# Shaping a Nanobody Interface on an Acyl Carrier Protein

The target was an acyl carrier protein from Elusimicrobiota, possibly one domain of a longer sequence. Proteins of this family carry growing acyl chains on a prosthetic group attached to a conserved serine.

Target sequence: MIKEEIIRKVNDALIKEFELDPAVMKPDANFFADLGLDSLDAVDMVVVLEQAFKVKMRTNYEIGKIITLNDLYNYIEGLMKKNV

The binder was a nanobody of 125 residues, numbered sequentially along the chain shown.

Starting binder sequence: QVQLVESGGGSVQAGGSLRLSCVASGDTDSLKSLGWFRQAPGKEREGVAALRTLSGVTYYADSVKGRFTVSLDNAKNTVYLQMNSLKPEDTALYYCAAMGPAGRGNYEPEAYDYWGQGTQVTVSA

The predicted pose of the binder on its target:
């Protein structure tokens, strides 16, 4: 799966699950400050993405460093490469 | 639109138990949270217990932890509140509430888009 497909799939899943405005889905958008999500939404987001990409994301130390959409795209890209 | 219908309220002596039910109907697949709030006369509506439908994470007010349990039956679109070891302080009108996908907050009333009409719980000493 190429990076552009990861970006589109992530954005589509999050926009649908949280009714986000597509106009705020910028790579540098902060999940809390810019997208308005909270810590419980973050747990739900992990579940949504695990289901969409068929990966395990929980209990990974690196999840604590994911602050922006771009951080998330890079993290998922790394997971998809490890599963190849 | 979502409709919520509560049942199971009533009167009980202190130390007793009640189980509240809330049936959700309509566009229920998009709901992020189902929960219970209560309001005693002259007080603000407060969160009691809530459940995130996707992750299964639950929240309980400190005053009810260990006594109340929230659960969801997805097949029946029904959220339950099991209330054990009831106290007179638990006397209130109990509301079922649902949060849609645009809702934001940590179990605050302002985050919940849909509300039932409430069911009375009265706990006598």
């Amino acid at each position: 799966m190429i990076k552009e497909e990861i970006i589109r799939k992530v954005n589509d899943a999050l926009i649908k699950e949280f009714e986000l405005d597509p106009a705020v889905m910028k790579p540098d958008a902060n999940f809390f400050a810019d997208l308005g999500l909270d810590s419980l939404d973050a747990v739900d987001m992990v579940v949504v993405l695990e289901q969409a990409f068929k990966v395990k994301m929980r209990t990974n130390y690196e999840i604590g460093k994911i602050i922006t959409l771009n951080d998330l795209y890079n993290y998922i890209e790394g997971l998809m490469k490890k599963n190849v | 639109q979502v409709q919520l219908v509560e049942s199971g309220g009533g009167s009980v002596q202190a130390g007793g138990s009640l189980r509240l039910s809330c049936v959700a109907s309509g566009d229920t697949d998009s709901l992020k949270s189902l929960g219970w709030f209560r309001q005693a006369p002259g007080k603000e509506r407060e969160g009691v217990a809530a459940l995130r439908t996707l992750s299964g994470v639950t929240y309980y007010a400190d005053s009810v932890k260990g006594r109340f349990t929230v659960s969801l039956d997805n097949a029946k679109n029904t959220v339950y509140l099991q209330m054990n070891s009831l106290k007179p302080e638990d006397t209130a009108l109990y509301y079922c509430a649902a949060m849609g996908p645009a809702g934001r907050g940590n179990y605050e009333p302002e985050a919940y888009d849909y509300w039932g009409q409430g069911t009375q719980v009265t706990v006598s000493a």

The site on the target combined an acidic surface with a greasy one. One helix supplied L40, D41, V43, D44, V47 and V48, with S39 at its start. Beside it lay a loop containing G36, L37 and D38, and a second patch around E17, F18 and E19. In the starting binder, CDR1 contributed K32, which packed on target F18 and formed a salt bridge with D41. CDR2 placed R52 against L40, D41 and D44, L54 against D44, V47 and V48, and S55 against D44. CDR3 supplied P101, A102, R104, G105 and Y107, which reached the loop and the second patch.

All structures and outcomes below were computed: each effect reflects how a structure prediction model scored the interface, and no experiment has confirmed any of them. Each round was compared with the best design so far, called the baseline.

## Round 1: S55P

Variant S55P had a predicted affinity for the target far lower than the baseline's. Binder S55, in CDR2, had formed a hydrogen bond to target D44. With P55 the model gave no reliable placement, so no new contacts could be read. A likely reason is that proline has no hydroxyl with which to replace serine's polar contact. The baseline stayed as it was.

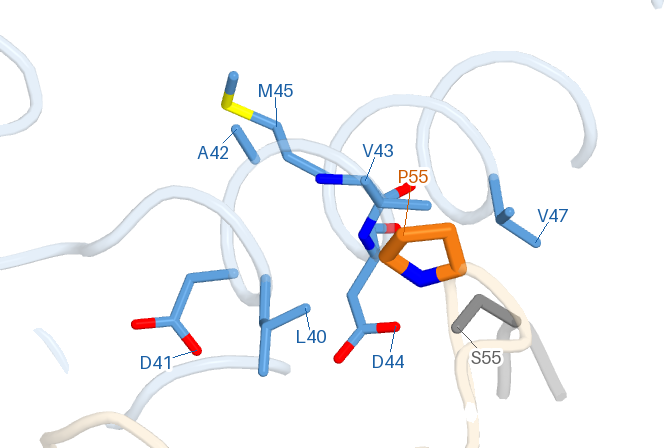
S55P in CDR2, with the old side chain in gray, the new one in orange and target residues, including D44 and V47, in blue. Dashes in these pictures mark polar contacts in a single prediction; the discussion ignores those that don't recur across predictions.

## Round 2: G105R/Y107K

Variant G105R/Y107K behaved as an improved binder in the prediction, and it became the baseline. Both mutations lay in CDR3. G105 had made a backbone hydrogen bond to target D38; R105 made one to D41 instead, and its side chain packed on G36. Y107 had packed on L40, whereas K107 only grazed D38 and S39. Elsewhere, binder K32 exchanged its salt bridge with D41 for one with E17. Two added positive charges probably suited this acidic surface, though the pair was not separated.

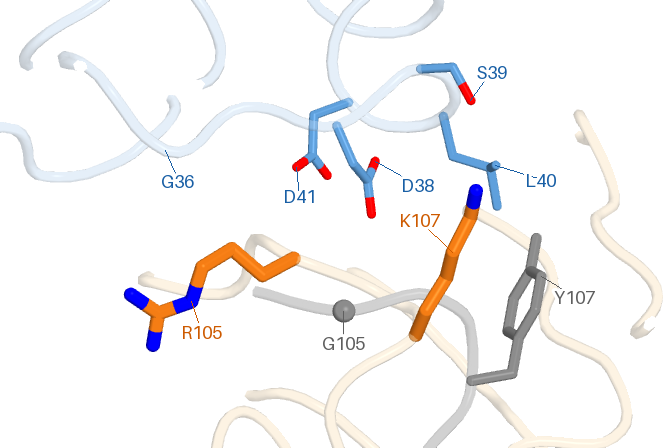
G105R and Y107K in CDR3, near target G36, D38, S39, L40 and D41.

## Round 3: R52A/V57L/Y59F

Predicted binding verdict for R52A/V57L/Y59F in the binder: much worsened. In the baseline all three CDR2 residues touched target L40. R52 also packed on D44 and formed salt bridges with D41 and D44, while V57 reached V43. The model found no dependable pose for the variant. The loss of both bulk and charge at position 52 may have contributed, but the three mutations came together and none can be singled out. The baseline was kept.

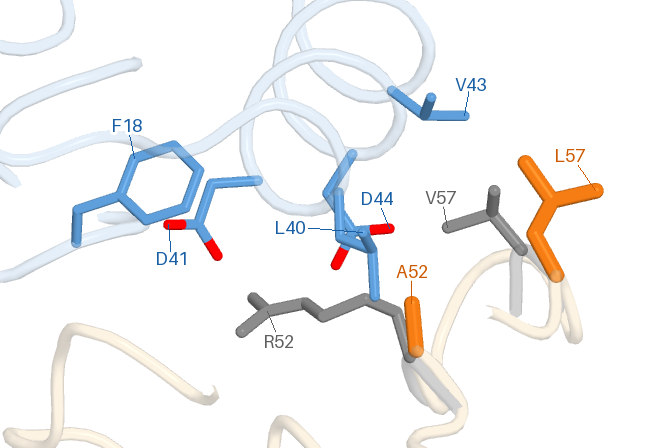
R52A and V57L in CDR2, near target L40, D41, V43 and D44.

## Round 4: G103R/R104S/N106R

The G103R/R104S/N106R variant's affinity probably sinks far below the baseline, according to the model. In CDR3, R104 had used its side chain to hydrogen-bond to the backbone of target F18 and L35 while packing on L20 and L37. N106 had bonded to D38 and D41 and packed on L40, and G103 had lightly touched F18 and D41. None of these contacts could be traced in the variant, whose pose was uncertain. Serine is probably too short to replace R104's reach, although the other two changes may share the blame. The baseline did not change.

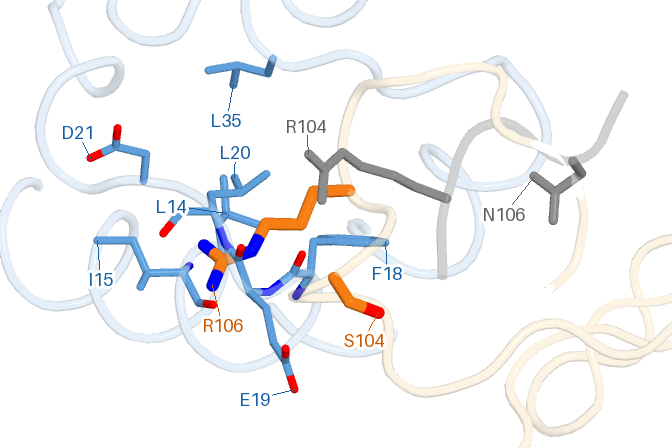
R104S and N106R in CDR3, near target F18, E19, L20 and L35.

## Round 5: A50I/S55D

For the binder in complex with the target, the A50I/S55D variant is predicted to be a strongly affinity-reducing change. Both positions are in CDR2. A50 had made slight contact with target L40, and S55 had hydrogen-bonded to D44 through both its backbone and its side chain. The variant had no trustworthy pose. D55 would bring a negative charge towards the negative D44, a plausible source of repulsion, but I50 was not tested separately. The baseline carried on unchanged.

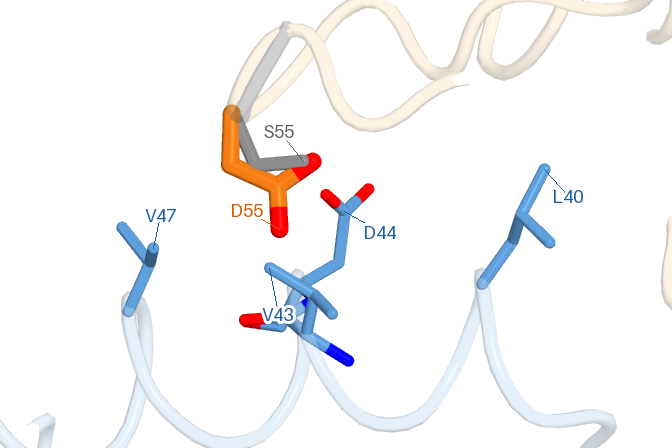
S55D in CDR2, near target L40, V43, D44 and V47.

## Round 6: P101K/G103D/R105L

After P101K/G103D/R105L, the binder was predicted to show a large loss in affinity relative to the baseline. These CDR3 residues had made modest contacts: P101 brushed target E17 and E19, G103 touched F18 and D41, and R105 packed on G36 with a backbone hydrogen bond to D41. The variant's interface could not be modelled with confidence. D103 added a negative charge near acidic D41 while L105 removed a positive one, which may have hurt together. The baseline remained in place.

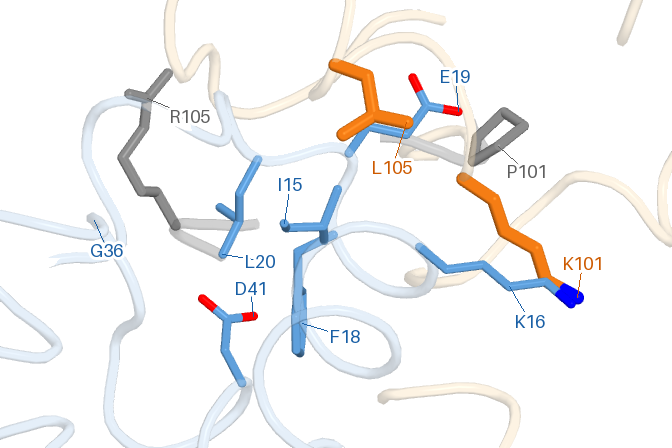
P101K and R105L in CDR3, near target F18, E19, G36 and D41.

## Round 7: A50T/R52M/S55L

Variant A50T/R52M/S55L had a predicted target affinity far lower than the baseline's. Before the change, these CDR2 residues offered a light touch on target L40 from A50, packing on L40 and salt bridges to D41 and D44 from R52, and hydrogen bonds to D44 from S55. Afterwards the model could not settle on a pose. M52 and L55 replaced polar groups facing acids with greasy ones, a possible cause that the combined test cannot confirm. The baseline was retained.

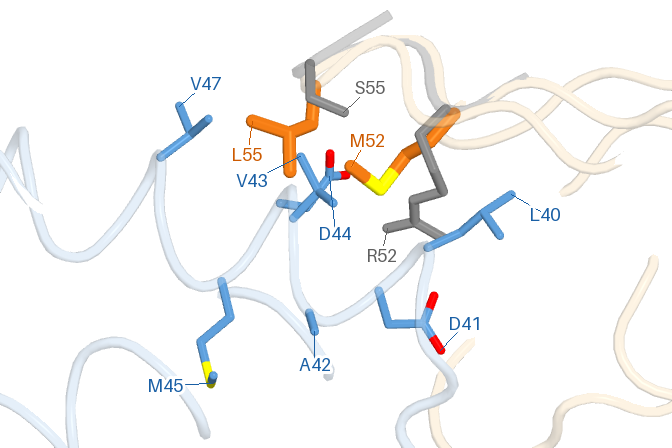
R52M and S55L in CDR2, near target L40, D41, V43 and D44.

## Round 8: K32T/A102H

Variant K32T/A102H behaved as a severely compromised binder in the prediction. In CDR1, K32 had formed a salt bridge with target E17 and a side-chain hydrogen bond to that residue's backbone. In CDR3, the small A102 had packed on E19. No firm placement emerged for T32 or H102. Threonine is uncharged and cannot restore the salt bridge, which is a likely part of the loss, though H102 may have added to it. The baseline was not replaced.

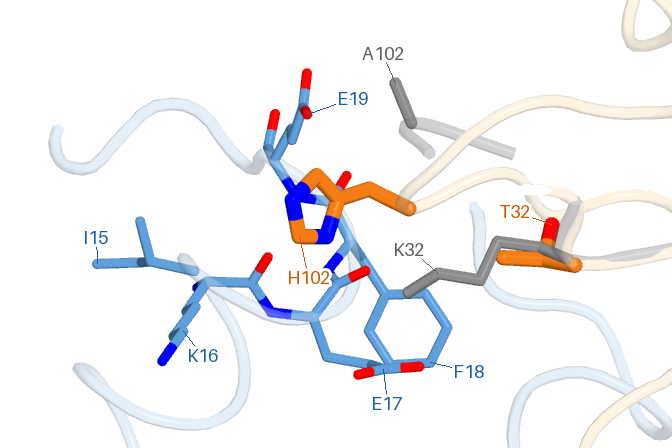
K32T in CDR1 and A102H in CDR3, near target E17, F18 and E19.

## Round 9: L54I/R104K/R105N

Predicted binding verdict for L54I/R104K/R105N in the binder: much worsened, this time with a readable pose that had shifted. In CDR2, I54 still packed on target D44 and V47 and added V48. In CDR3, K104 gained a salt bridge with D41 but lost R104's contacts with F18, L20, L35 and L37, bonding instead to the backbone of G36. N105 moved its backbone hydrogen bond from D41 to D38. K32 also turned from E17 to D41. Contacts were gained as well as lost, so they do not fully explain the size of the drop. The baseline stood.

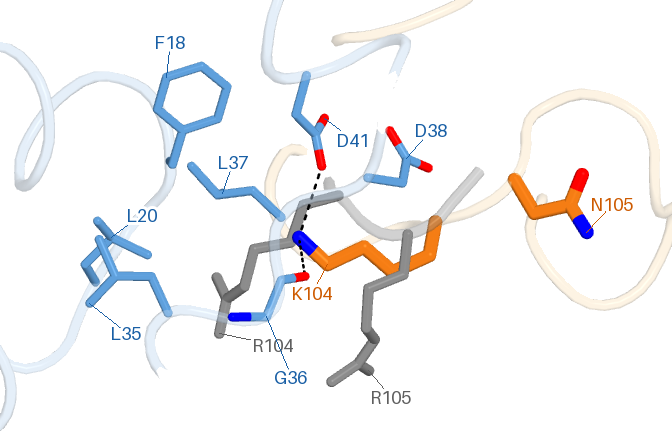
R104K and R105N in CDR3, near target F18, L20, L35, G36, L37, D38 and D41.

## Round 10: A50V

The A50V variant's affinity probably rises above the baseline, by the model's estimate, and the variant became the new baseline. This single CDR2 mutation changed little locally: V50, like A50, only lightly touched target L40. Elsewhere, R104 gained packing on G36 and R105 gained packing on F32. Valine's slightly larger greasy side chain may suit the neighbourhood of L40, but the contacts at position 50 hardly account for the gain.

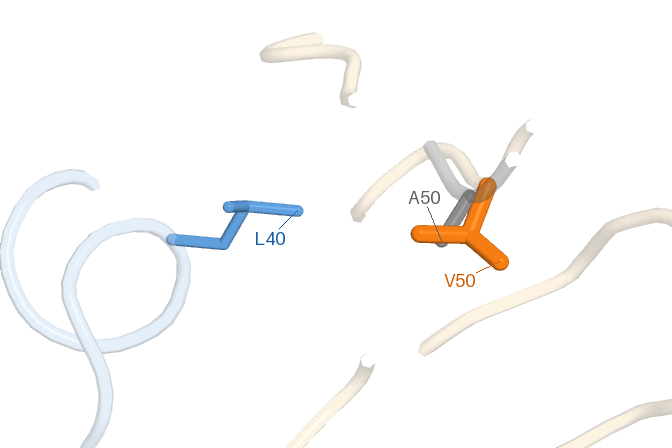
A50V in CDR2, near target L40.

## Round 11: S55N

For the binder in complex with the target, the S55N variant is predicted to be a strongly affinity-reducing change. In CDR2, S55 had packed on target V43 and D44 and hydrogen-bonded to D44 through backbone and side chain. N55 came with no confident placement. Asparagine is also polar, so polarity alone was evidently not enough; its larger size may have been the difficulty. The baseline was left alone.

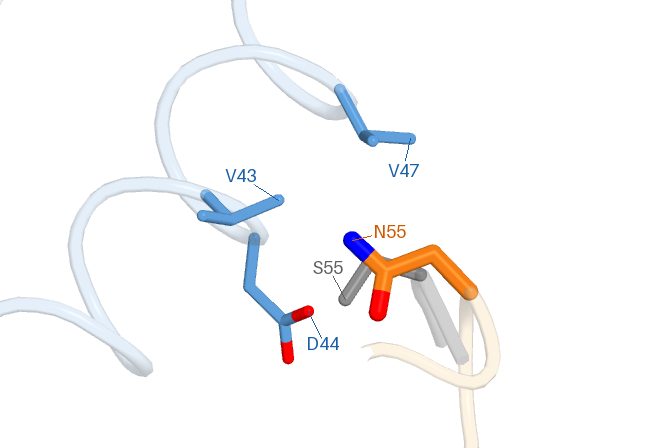
S55N in CDR2, near target V43, D44 and V47.

## Round 12: K32R/L54W/G103A

After K32R/L54W/G103A, the binder was predicted to show a large loss in affinity relative to the baseline. K32 in CDR1 had bonded to target E17, L54 in CDR2 had packed on D44 and V47, and G103 in CDR3 had lightly touched F18 and D41. The variant's pose was too uncertain to interpret. Arginine kept the positive charge, so charge loss is not the explanation; the much bulkier W54 may have fitted poorly, though this was not isolated. The baseline held.

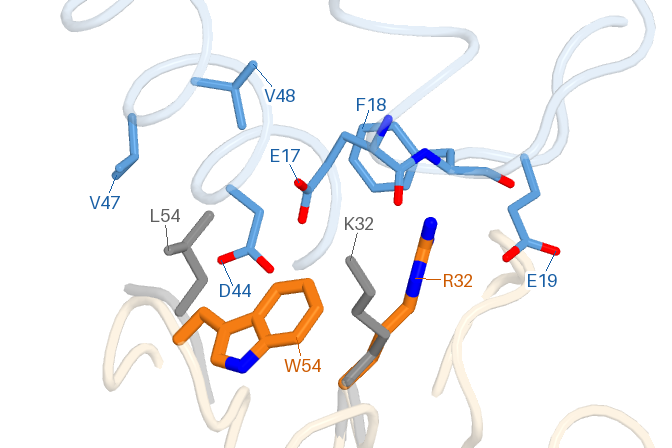
K32R in CDR1 and L54W in CDR2, near target E17, D44, V47 and V48.

## Round 13: R52Y/Y59R/G103S

Variant R52Y/Y59R/G103S had a predicted target affinity far lower than the baseline's. In CDR2, R52 had packed on target L40 and D44 with salt bridges to D41 and D44, and Y59 had packed on L40. In CDR3, G103 had touched F18 and D41. The model again gave no usable pose. R59 put a charge where an aromatic ring had met a greasy leucine, a plausible but unisolated weakness. The baseline was unchanged.

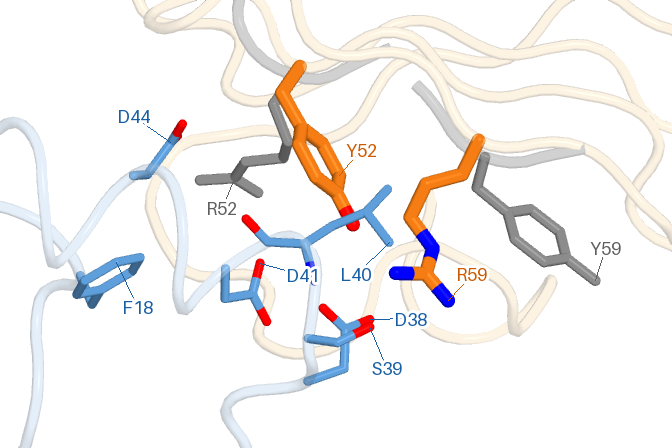
R52Y and Y59R in CDR2, near target L40, D41 and D44.

## Round 14: R52L/R105K/N106Q

Variant R52L/R105K/N106Q behaved as an improved binder in the prediction and replaced the baseline. In CDR2, L52 gave up R52's salt bridges with target D41 and D44 and packed on L40 and V43. In CDR3, K105 kept the packing on G36 and the backbone hydrogen bond to D41. Q106 kept its backbone bond to D38 and its packing on L40, while its side chain bonded to D41 and D44. S55 lost its hydrogen bonds to D44. Greasy packing by L52 may have offset the lost charge pairs, but the three mutations were not separated.

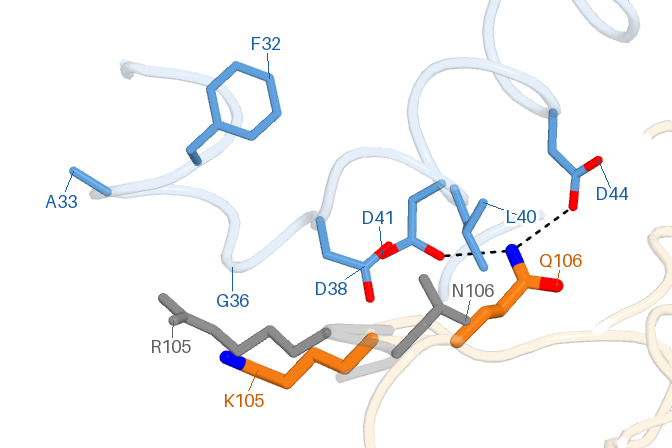
R52L/R105K/N106Q, showing R105K and N106Q near target F32, G36, D38, L40, D41 and D44.

## Round 15: L54V/Q106H/K107G

Predicted binding verdict for L54V/Q106H/K107G in the binder: much worsened. L54 in CDR2 had packed on target V47. In CDR3, Q106 had bonded to D38, D41 and D44, and K107 had packed on D38 and L40 while bonding to D38 and S39. These contacts had no reliable counterpart in the variant. Glycine has no side chain to replace lysine's, a probable part of the loss, with the other two changes still possible contributors. The baseline was kept.

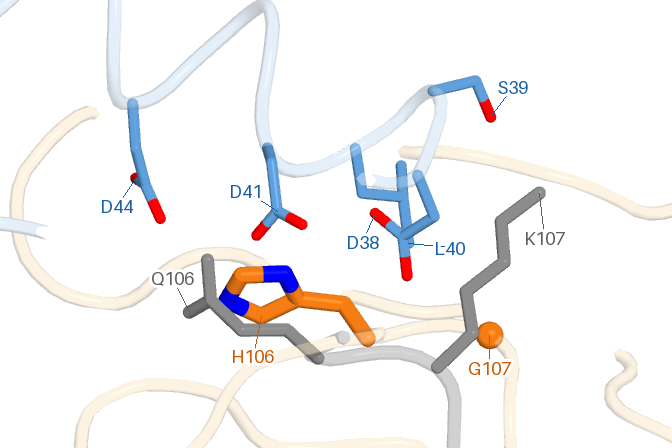
Q106H and K107G in CDR3, near target D38, S39, L40, D41 and D44.

## Round 16: P101E/G103Q

The P101E/G103Q variant's affinity probably sinks far below the baseline, according to the model. In CDR3, P101 had grazed target E17, and G103 had shared a backbone-to-backbone hydrogen bond with it. The variant's interface was not resolved with confidence. E101 would set a negative charge near another one at E17, which may have been unfavorable, though Q103 was changed at the same time. The baseline from round 14 therefore remained the best design.

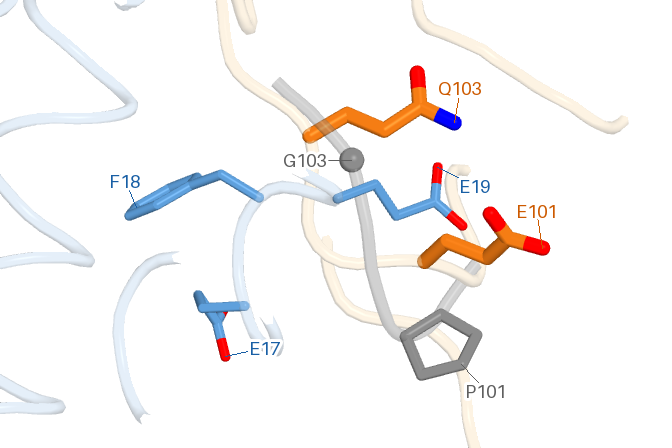
P101E and G103Q in CDR3, near target E17, F18 and E19.

## The final design

The best design combined A50V, R52L, G105K, N106Q and Y107K relative to the start, and its predicted affinity was far higher than the starting binder's.

Final binder sequence: QVQLVESGGGSVQAGGSLRLSCVASGDTDSLKSLGWFRQAPGKEREGVAVLLTLSGVTYYADSVKGRFTVSLDNAKNTVYLQMNSLKPEDTALYYCAAMGPAGRKQKEPEAYDYWGQGTQVTVSA

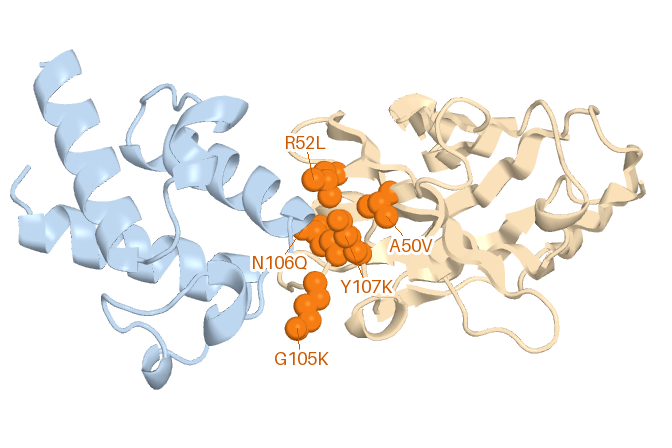
The whole final complex, with the target in pale blue, the binder in pale orange and the side chains that differ from the start as orange spheres.

## What this target wants from a binder

The predictions favor a greasy CDR2 face against target L40, V43 and V47: V50, L52, L54, V57 and Y59. V50 has the clearest support, since A50V was tested alone. L52 did well only as part of a trio, and the failures at 54, 57 and 59 all came in combinations. Position 55 favors serine: proline and asparagine each failed alone, and aspartate and leucine failed in company. Its hydrogen bonds to D44 were absent from the final model, so they are not the whole reason.

Around the acids, the predictions favor K32 near E17, long R104 reaching F18, L20, L35 and L37, a positive side chain at 105, Q106 facing D38, D41 and D44, and K107 near D38 and S39. Positive charge alone does not suffice, as the rounds with K32R and R104K suggest. A102 and G103 are best left small, and P101 left alone, though these positions were never tested singly. The main things to avoid are added negative charge near E17, D41 or D44, and bulk or lost reach at positions that already fit.